Interviewer: The target is a Staphylococcus nucleotidyltransferase family protein: MQQNLNGDILTDVNFKDFYQFYNKNDSLVTILTIPLTTSIPFGVLTVNENQNITMIEEKPKIKNYISGGCYIFNKEIIKKVPKNKNLKMTDFLEKLINDNISISSYVHNGVWIDAGTWEDLKKAKSIFL

The starting design is a 63-residue minibinder: MSRLQRRLREYLRRVREEGPDLPPLVIPLEEDGEDEPDAVLITSPSPESERLSPELSAAFRAR

Predicted complex (target, then binder):
Amino acid sequence: MQQNLNGDILTDVNFKDFYQFYNKNDSLVTILTIPLTTSIPFGVLTVNENQNITMIEEKPKIKNYISGGCYIFNKEIIKKVPKNKNLKMTDFLEKLINDNISISSYVHNGVWIDAGTWEDLKKAKSIFL
Amino acid sequence: MSRLQRRLREYLRRVREEGPDLPPLVIPLEEDGEDEPDAVLITSPSPESERLSPELSAAFRAR
């Protein structure tokens, strides 16, 4: 696996399967999606507006889905890109969601490690020290 | 290895060597036997720096 990719991104994503998933769905947008599970190493309390404790969870695991930074856009979505301004991808995606445009997630449960960007290299030095 | 995976690998290598200022990679997508693309794959060096610009739309249509 590691020796199959040049650069700093380590992944076994099959991008042909990603495109085939897009073709099988009716959605106009598909996002490569990476599951991320984090754990809070404490007892976590839910506190209501009356400052009463309503729940306690010991060391809960929280599962989120993060963007893998790869998108498939149907040609109709490209037509919606504003012609005269730059726009964050997240702002564009939020607009599509607010317009009730279906966006599918292609969840990759295999390897995806983004340790190779220059931003992540600086943040990843805590892993080694 | 598919042509798509090879283009993505080369782009990621360039990002490592040249830094995150590279423009997003835009790959028109078409099914085998189709002569006009109906979708675009877009990727960029970092989720935090991802921008969608008019130039991406124009490049797709100019094919």
């Amino acid at each position: 696996m590691q020796q199959n990719l040049n650069g700093d991104i380590l992944t076994d994503v099959n991008f042909k399967d990603f495109y085939q998933f897009y073709n099988k769905n009716d959605s106009l947008v598909t996002i490569l999606t990476i599951p991320l599970t984090t754990s809070i190493p404490f007892g976590v309390l839910t506190v209501n507006e009356n400052q009463n404790i309503t729940m306690i969870e010991e060391k809960p695991k929280i599962k989120n889905y993060i963007s893998g930074g790869c998108y498939i856009f149907n040609k109709e979505i490209i037509k919606k890109v504003p012609k005269n301004k730059n726009l964050k991808m997240t702002d564009f995606l939020e607009k599509l969601i607010n317009d009730n445009i279906s966006i599918s997630s292609y969840v990759h449960n295999g390897v995806w490690i983004d340790a190779g960007t220059w931003e992540d290299l600086k943040k990843a030095k805590s892993i080694f020290l | 290895m598919s042509r798509l995976q090879r283009r993505l690998r080369e782009y990621l290598r360039r990002v490592r060597e040249e830094g995150p200022d590279l423009p997003p990679l835009v790959i028109p997508l078409e099914e085998d036997g189709e002569d006009e693309p109906d979708a675009v794959l877009i990727t960029s060096p970092s989720p935090e720096s991802e921008r969608l610009s008019p130039e991406l739309s124009a490049a797709f249509r100019a094919r």

Where does it sit?

Designer: Its second strand pairs with the target strand carrying Tyr71 and Phe73, while its two helices lie near target Phe15 and Ile78, respectively. All structures and outcomes here are computed rather than measured.

Interviewer: Take the best design so far as the reference. Does changing binder valine 40 to isoleucine make a stronger or weaker binder?

Designer: Neither; predicted binding is comparable. Both strand residues pair with target Phe73 through the backbone and touch target Ile78. Valine stays.

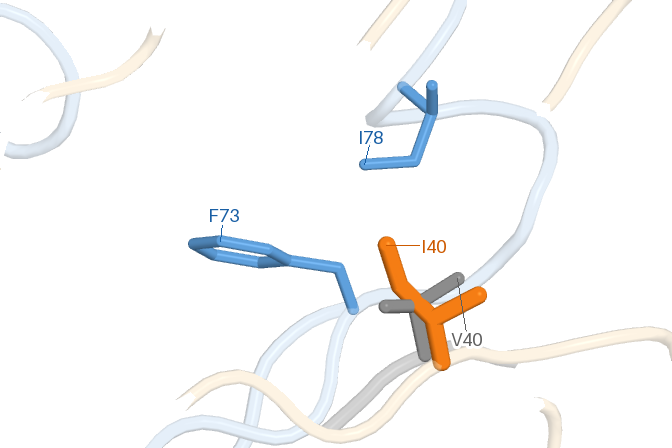
Valine 40 to isoleucine near target Phe73 and Ile78, with the old side chain gray, the new orange and target residues blue. Here and below, any dashes link polar atoms that lie close in one sampled model; the description keeps to bonds found in a majority of the models.

Interviewer: Does arginine 13 to leucine give the target a stronger partner?

Designer: No, an equivalent one is predicted. Arg13, in the binder's first helix, has no consistent target contact, and leucine's placement is too uncertain to interpret.

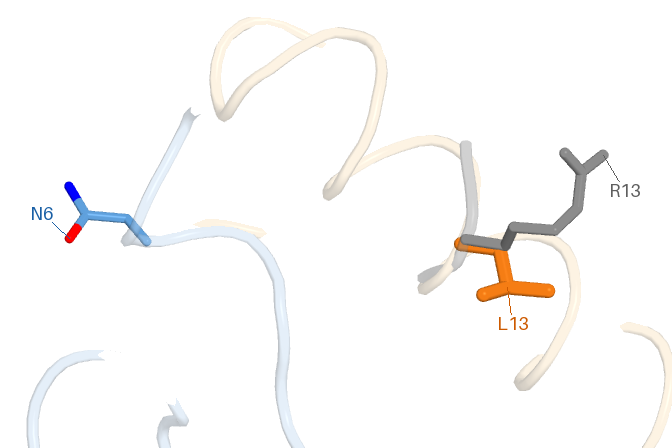
Arginine 13 to leucine, with target Asn6.

Interviewer: How would aspartate 38 to phenylalanine change engagement with the target?

Designer: It weakens predicted engagement, so aspartate stays. This strand residue hydrogen-bonds to target Tyr19 and pairs with target Lys75 through the backbone. Phenylalanine's side chain cannot supply that hydrogen bond, a possible explanation, though the variant's pose is uncertain.

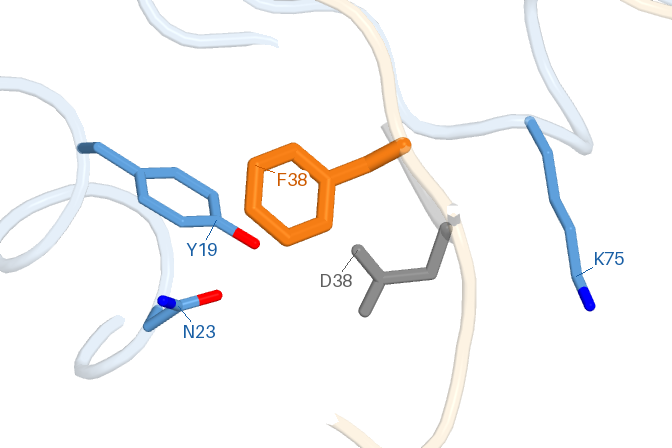
Aspartate 38 to phenylalanine, laid onto the reference pose, with target Tyr19, Asn23 and Lys75.

Interviewer: Would threonine 43 to isoleucine be worth keeping?

Designer: Yes, predicted binding improves, making this the reference. Threonine, on the second strand, hydrogen-bonds to target Gly69's backbone and touches Cys70. Isoleucine gives up that bond but reaches target Phe15 as well as Cys70, which suggests a nonpolar side chain suits this spot. Binder Ser44 now pairs with Gly69, although binder Leu4 and Gln5 lose their contacts.

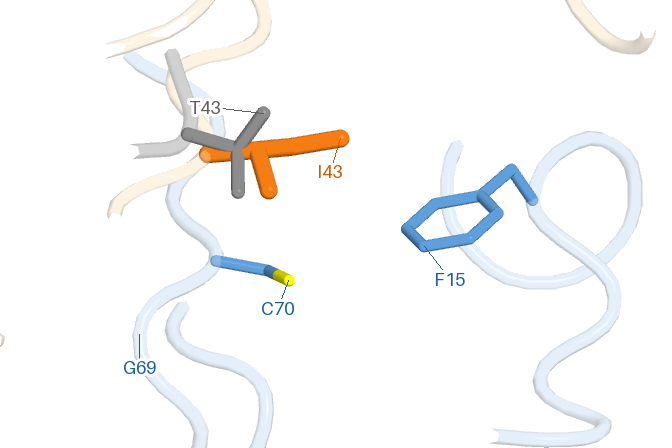
Threonine 43 to isoleucine, with target Phe15, Gly69 and Cys70.

Interviewer: Tell me if isoleucine 42 to valine compromises binding.

Designer: No, modelled binding is about the same. The shorter strand residue keeps the backbone pairing with target Tyr71 and still lies against Tyr71 and Phe73. Isoleucine stays, though its extra carbon seems dispensable.

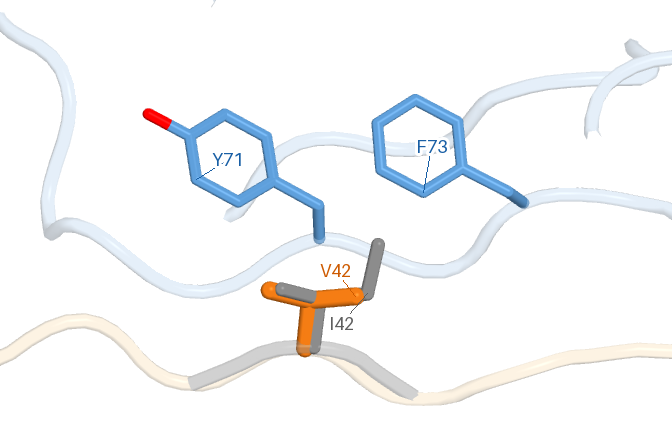
Isoleucine 42 to valine, with target Tyr71 and Phe73.

Interviewer: With serine 57 to leucine, would the binder hold on more firmly?

Designer: Yes, more firmly in the prediction, and this becomes the reference. Serine, in the second helix, only grazes target Ile78. Leucine rests against both Ile78 and Val81, probably covering a hydrophobic patch that small, polar serine leaves open. Binder Arg51 and Ser53 also gain contact with target Asn86.

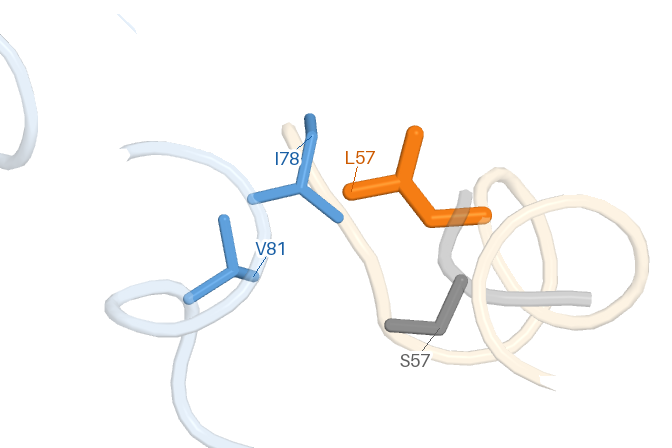
Serine 57 to leucine, with target Ile78 and Val81.

Interviewer: Would you call the valine 40 to glutamate variant stronger or weaker?

Designer: Far weaker, by prediction, so valine stays. Backbone pairing with target Phe73 and contact with Ile78 persist, but a charge now sits against nonpolar surface, where shedding water is probably costly. Binder Arg16 and Arg51 also lose contacts.

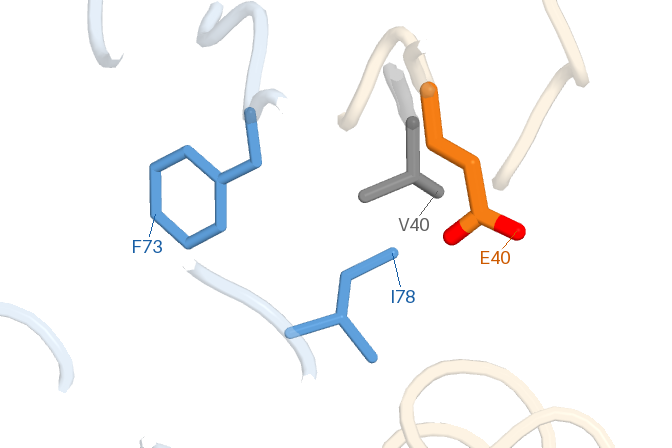
Valine 40 to glutamate, with target Phe73 and Ile78.

Interviewer: Does arginine 9 to lysine make a stronger partner than the reference?

Designer: No, the two are computed to be equivalent. Neither residue makes a lasting target contact from this first-helix position. Some contacts elsewhere disappear, including hydrogen bonds to target Lys122, without evident cost.

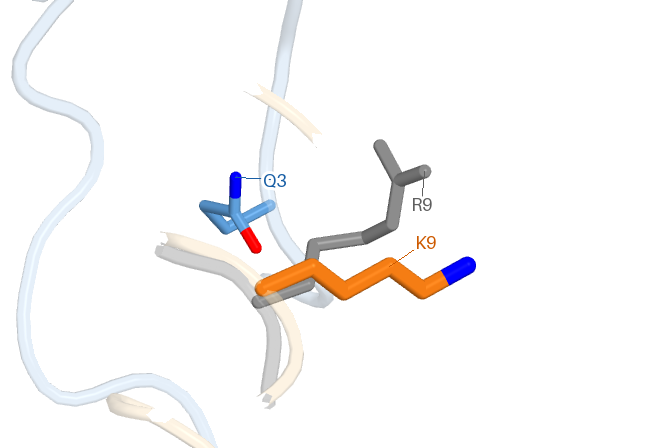
Arginine 9 to lysine, with target Gln3.

Interviewer: What does arginine 61 to glutamine do to engagement?

Designer: It leaves predicted engagement essentially unchanged. From the second helix, arginine hydrogen-bonds to the backbones of target Ile78 and Val81. Glutamine keeps the Val81 bond and touches target Ile78 and Lys83, so the positive charge appears unnecessary.

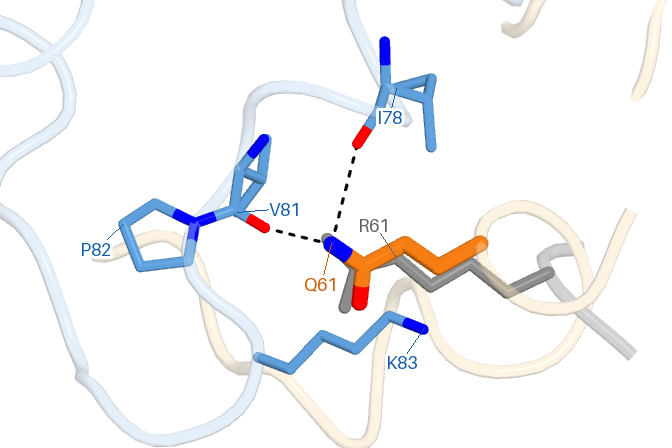
Arginine 61 to glutamine, with target Ile78, Val81, Pro82 and Lys83.

Interviewer: Is valine 15 to tryptophan worth adopting?

Designer: Not especially; predicted binding barely changes. This first-helix position trades contact with target Leu10 for Ile113, while contacts with target Lys122 and Ala115 are lost elsewhere. The large ring seems to relocate contact without benefit.

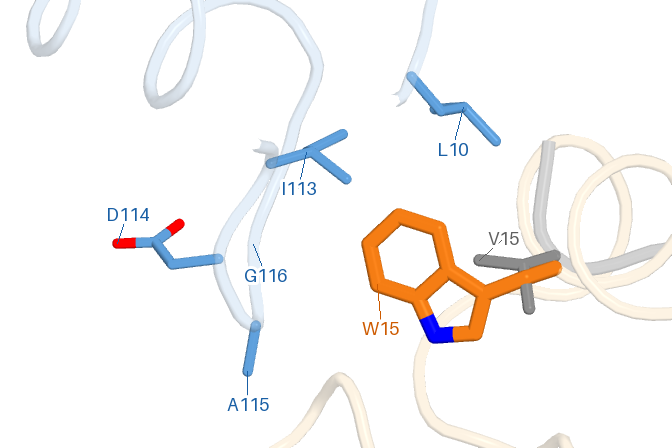
Valine 15 to tryptophan, with target Leu10, Ile113 and Ala115.

Interviewer: Does proline 54 to lysine compromise binding?

Designer: No, predicted binding is intact, though no better. Proline, at the start of the second helix, lies against target Lys83, Asn84 and Lys85, whereas lysine finds no stable partner. The pose shifts, and new contacts, such as binder Pro47 with target Thr90, may offset the losses.

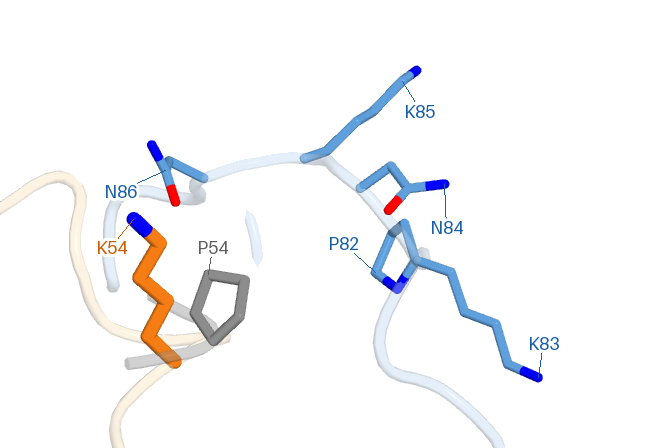
Proline 54 to lysine, with the target loop from Pro82 to Asn86.

Interviewer: Would leucine 8 to valine give a firmer hold?

Designer: Yes, a firmer one is predicted, and the variant becomes the reference. Both residues touch target Phe15 from the first helix. With valine, binder Leu4 also meets Phe15, and binder Gln5 hydrogen-bonds to the backbones of target Val13 and Phe15, though some other contacts go. The smaller side chain may let the helix settle better.

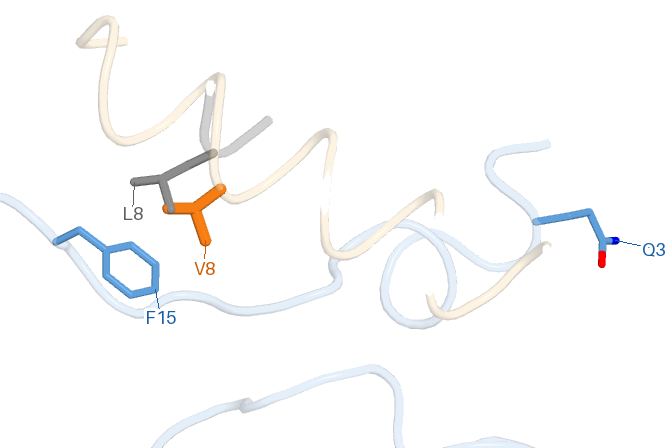
Leucine 8 to valine, with target Gln3 and Phe15.

Interviewer: Is the binder stronger or weaker with serine 44 to phenylalanine?

Designer: Stronger, as modelled, so this is now the reference. This loop residue just past the second strand keeps its backbone pairing with target Gly69, and the ring adds contact with target Tyr71 and Met89. Their aromatic and sulfur-containing side chains plausibly suit phenylalanine. Binder Leu41, Glu50 and Arg51 gain contacts too.

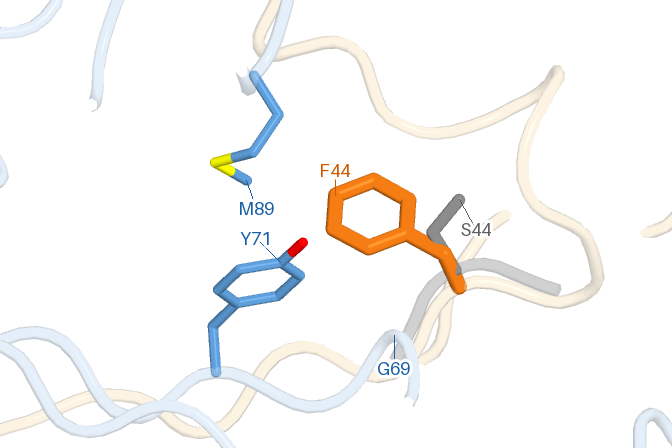
Serine 44 to phenylalanine, with target Gly69, Tyr71 and Met89.

Interviewer: Does the target get a stronger partner from arginine 16 to methionine?

Designer: No, an equivalent one is expected. Methionine keeps this first-helix position's contact with target Leu10 but loses the hydrogen bond to target Gly7's backbone, suggesting that bond adds little overall.

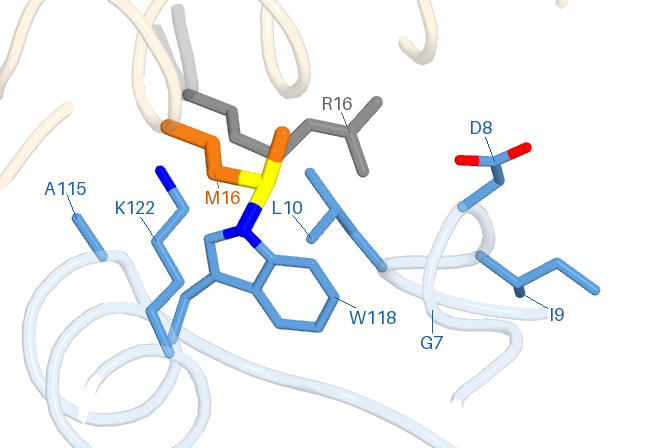
Arginine 16 to methionine, with target Gly7, Asp8 and Leu10.

Interviewer: How does valine 15 to phenylalanine affect engagement?

Designer: Computed engagement stays level. In the current reference, valine touches target Ala115, while phenylalanine only brushes target Ile113 and Trp118. Like tryptophan, it apparently finds no pocket that rewards its size.

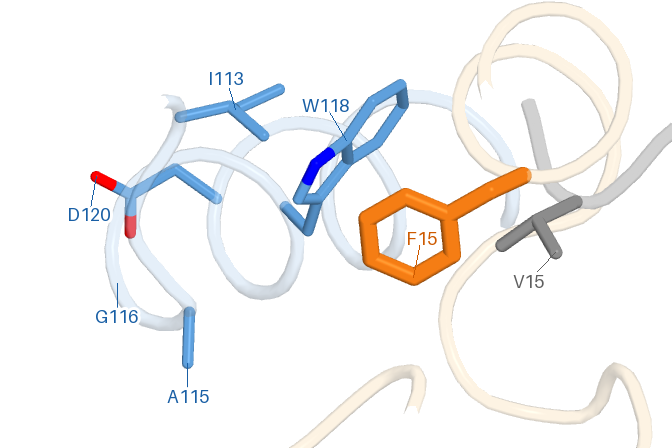
Valine 15 to phenylalanine, with target Ile113, Ala115 and Trp118.

Interviewer: Would serine 53 to phenylalanine be a substitution to keep?

Designer: Not particularly; predicted binding hardly moves. Either loop residue touches target Asn86, a polar neighbor that probably offers a ring little. Binder Leu52 gains contact with target Phe73, while binder Arg51 loses its hydrogen bond to Asn86's backbone.

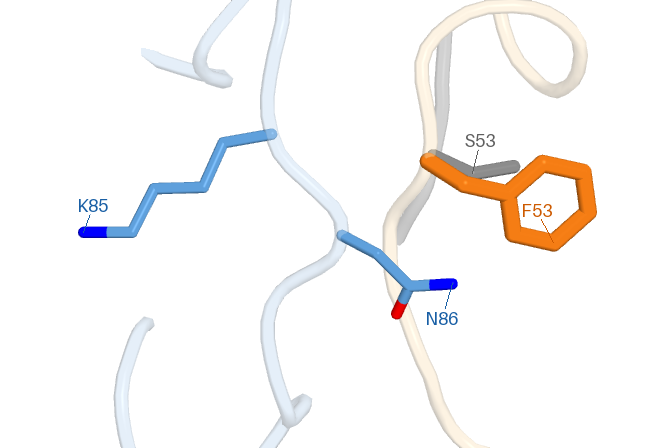
Serine 53 to phenylalanine, with target Lys85 and Asn86.

Interviewer: Which design comes out best overall?

Designer: The one combining threonine 43 to isoleucine, serine 57 to leucine, leucine 8 to valine and serine 44 to phenylalanine. It is predicted to bind far better than the start, with a confidently modelled interface.

Its sequence is: MSRLQRRVREYLRRVREEGPDLPPLVIPLEEDGEDEPDAVLIIFPSPESERLSPELLAAFRAR

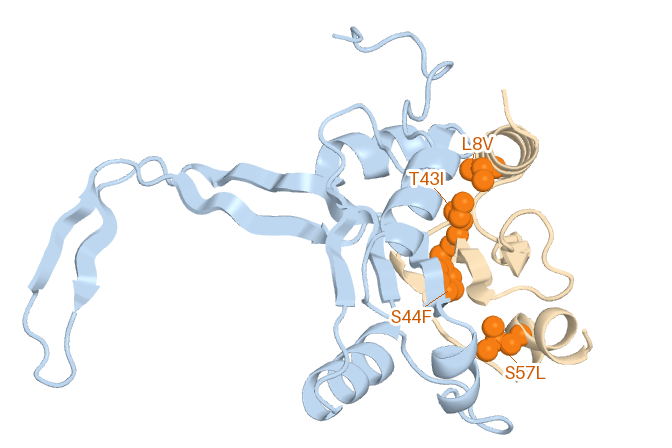
The whole final complex, with the target pale blue, the binder pale orange and side chains that differ from the start as orange spheres.

Interviewer: What does this target want from a binder?

Designer: The predictions favor backbone pairing from binder positions 38, 40, 42 and 44, supported by nonpolar side chains. That means valine or isoleucine at 40 and 42, isoleucine at 43 against target Phe15 and Cys70, and phenylalanine at 44 against target Tyr71 and Met89. In the binder's helices, they favor leucine at 57 over target Ile78 and Val81, and the smaller valine at 8 beside target Phe15.

Aromatic bulk at binder positions 15 and 53 brings no predicted gain, nor do the substitutions tried at 9, 13, 16, 54 and 61. The predictions argue against trading the binder's hydrogen-bonding Asp38 for phenylalanine, and most strongly against a negative charge at position 40.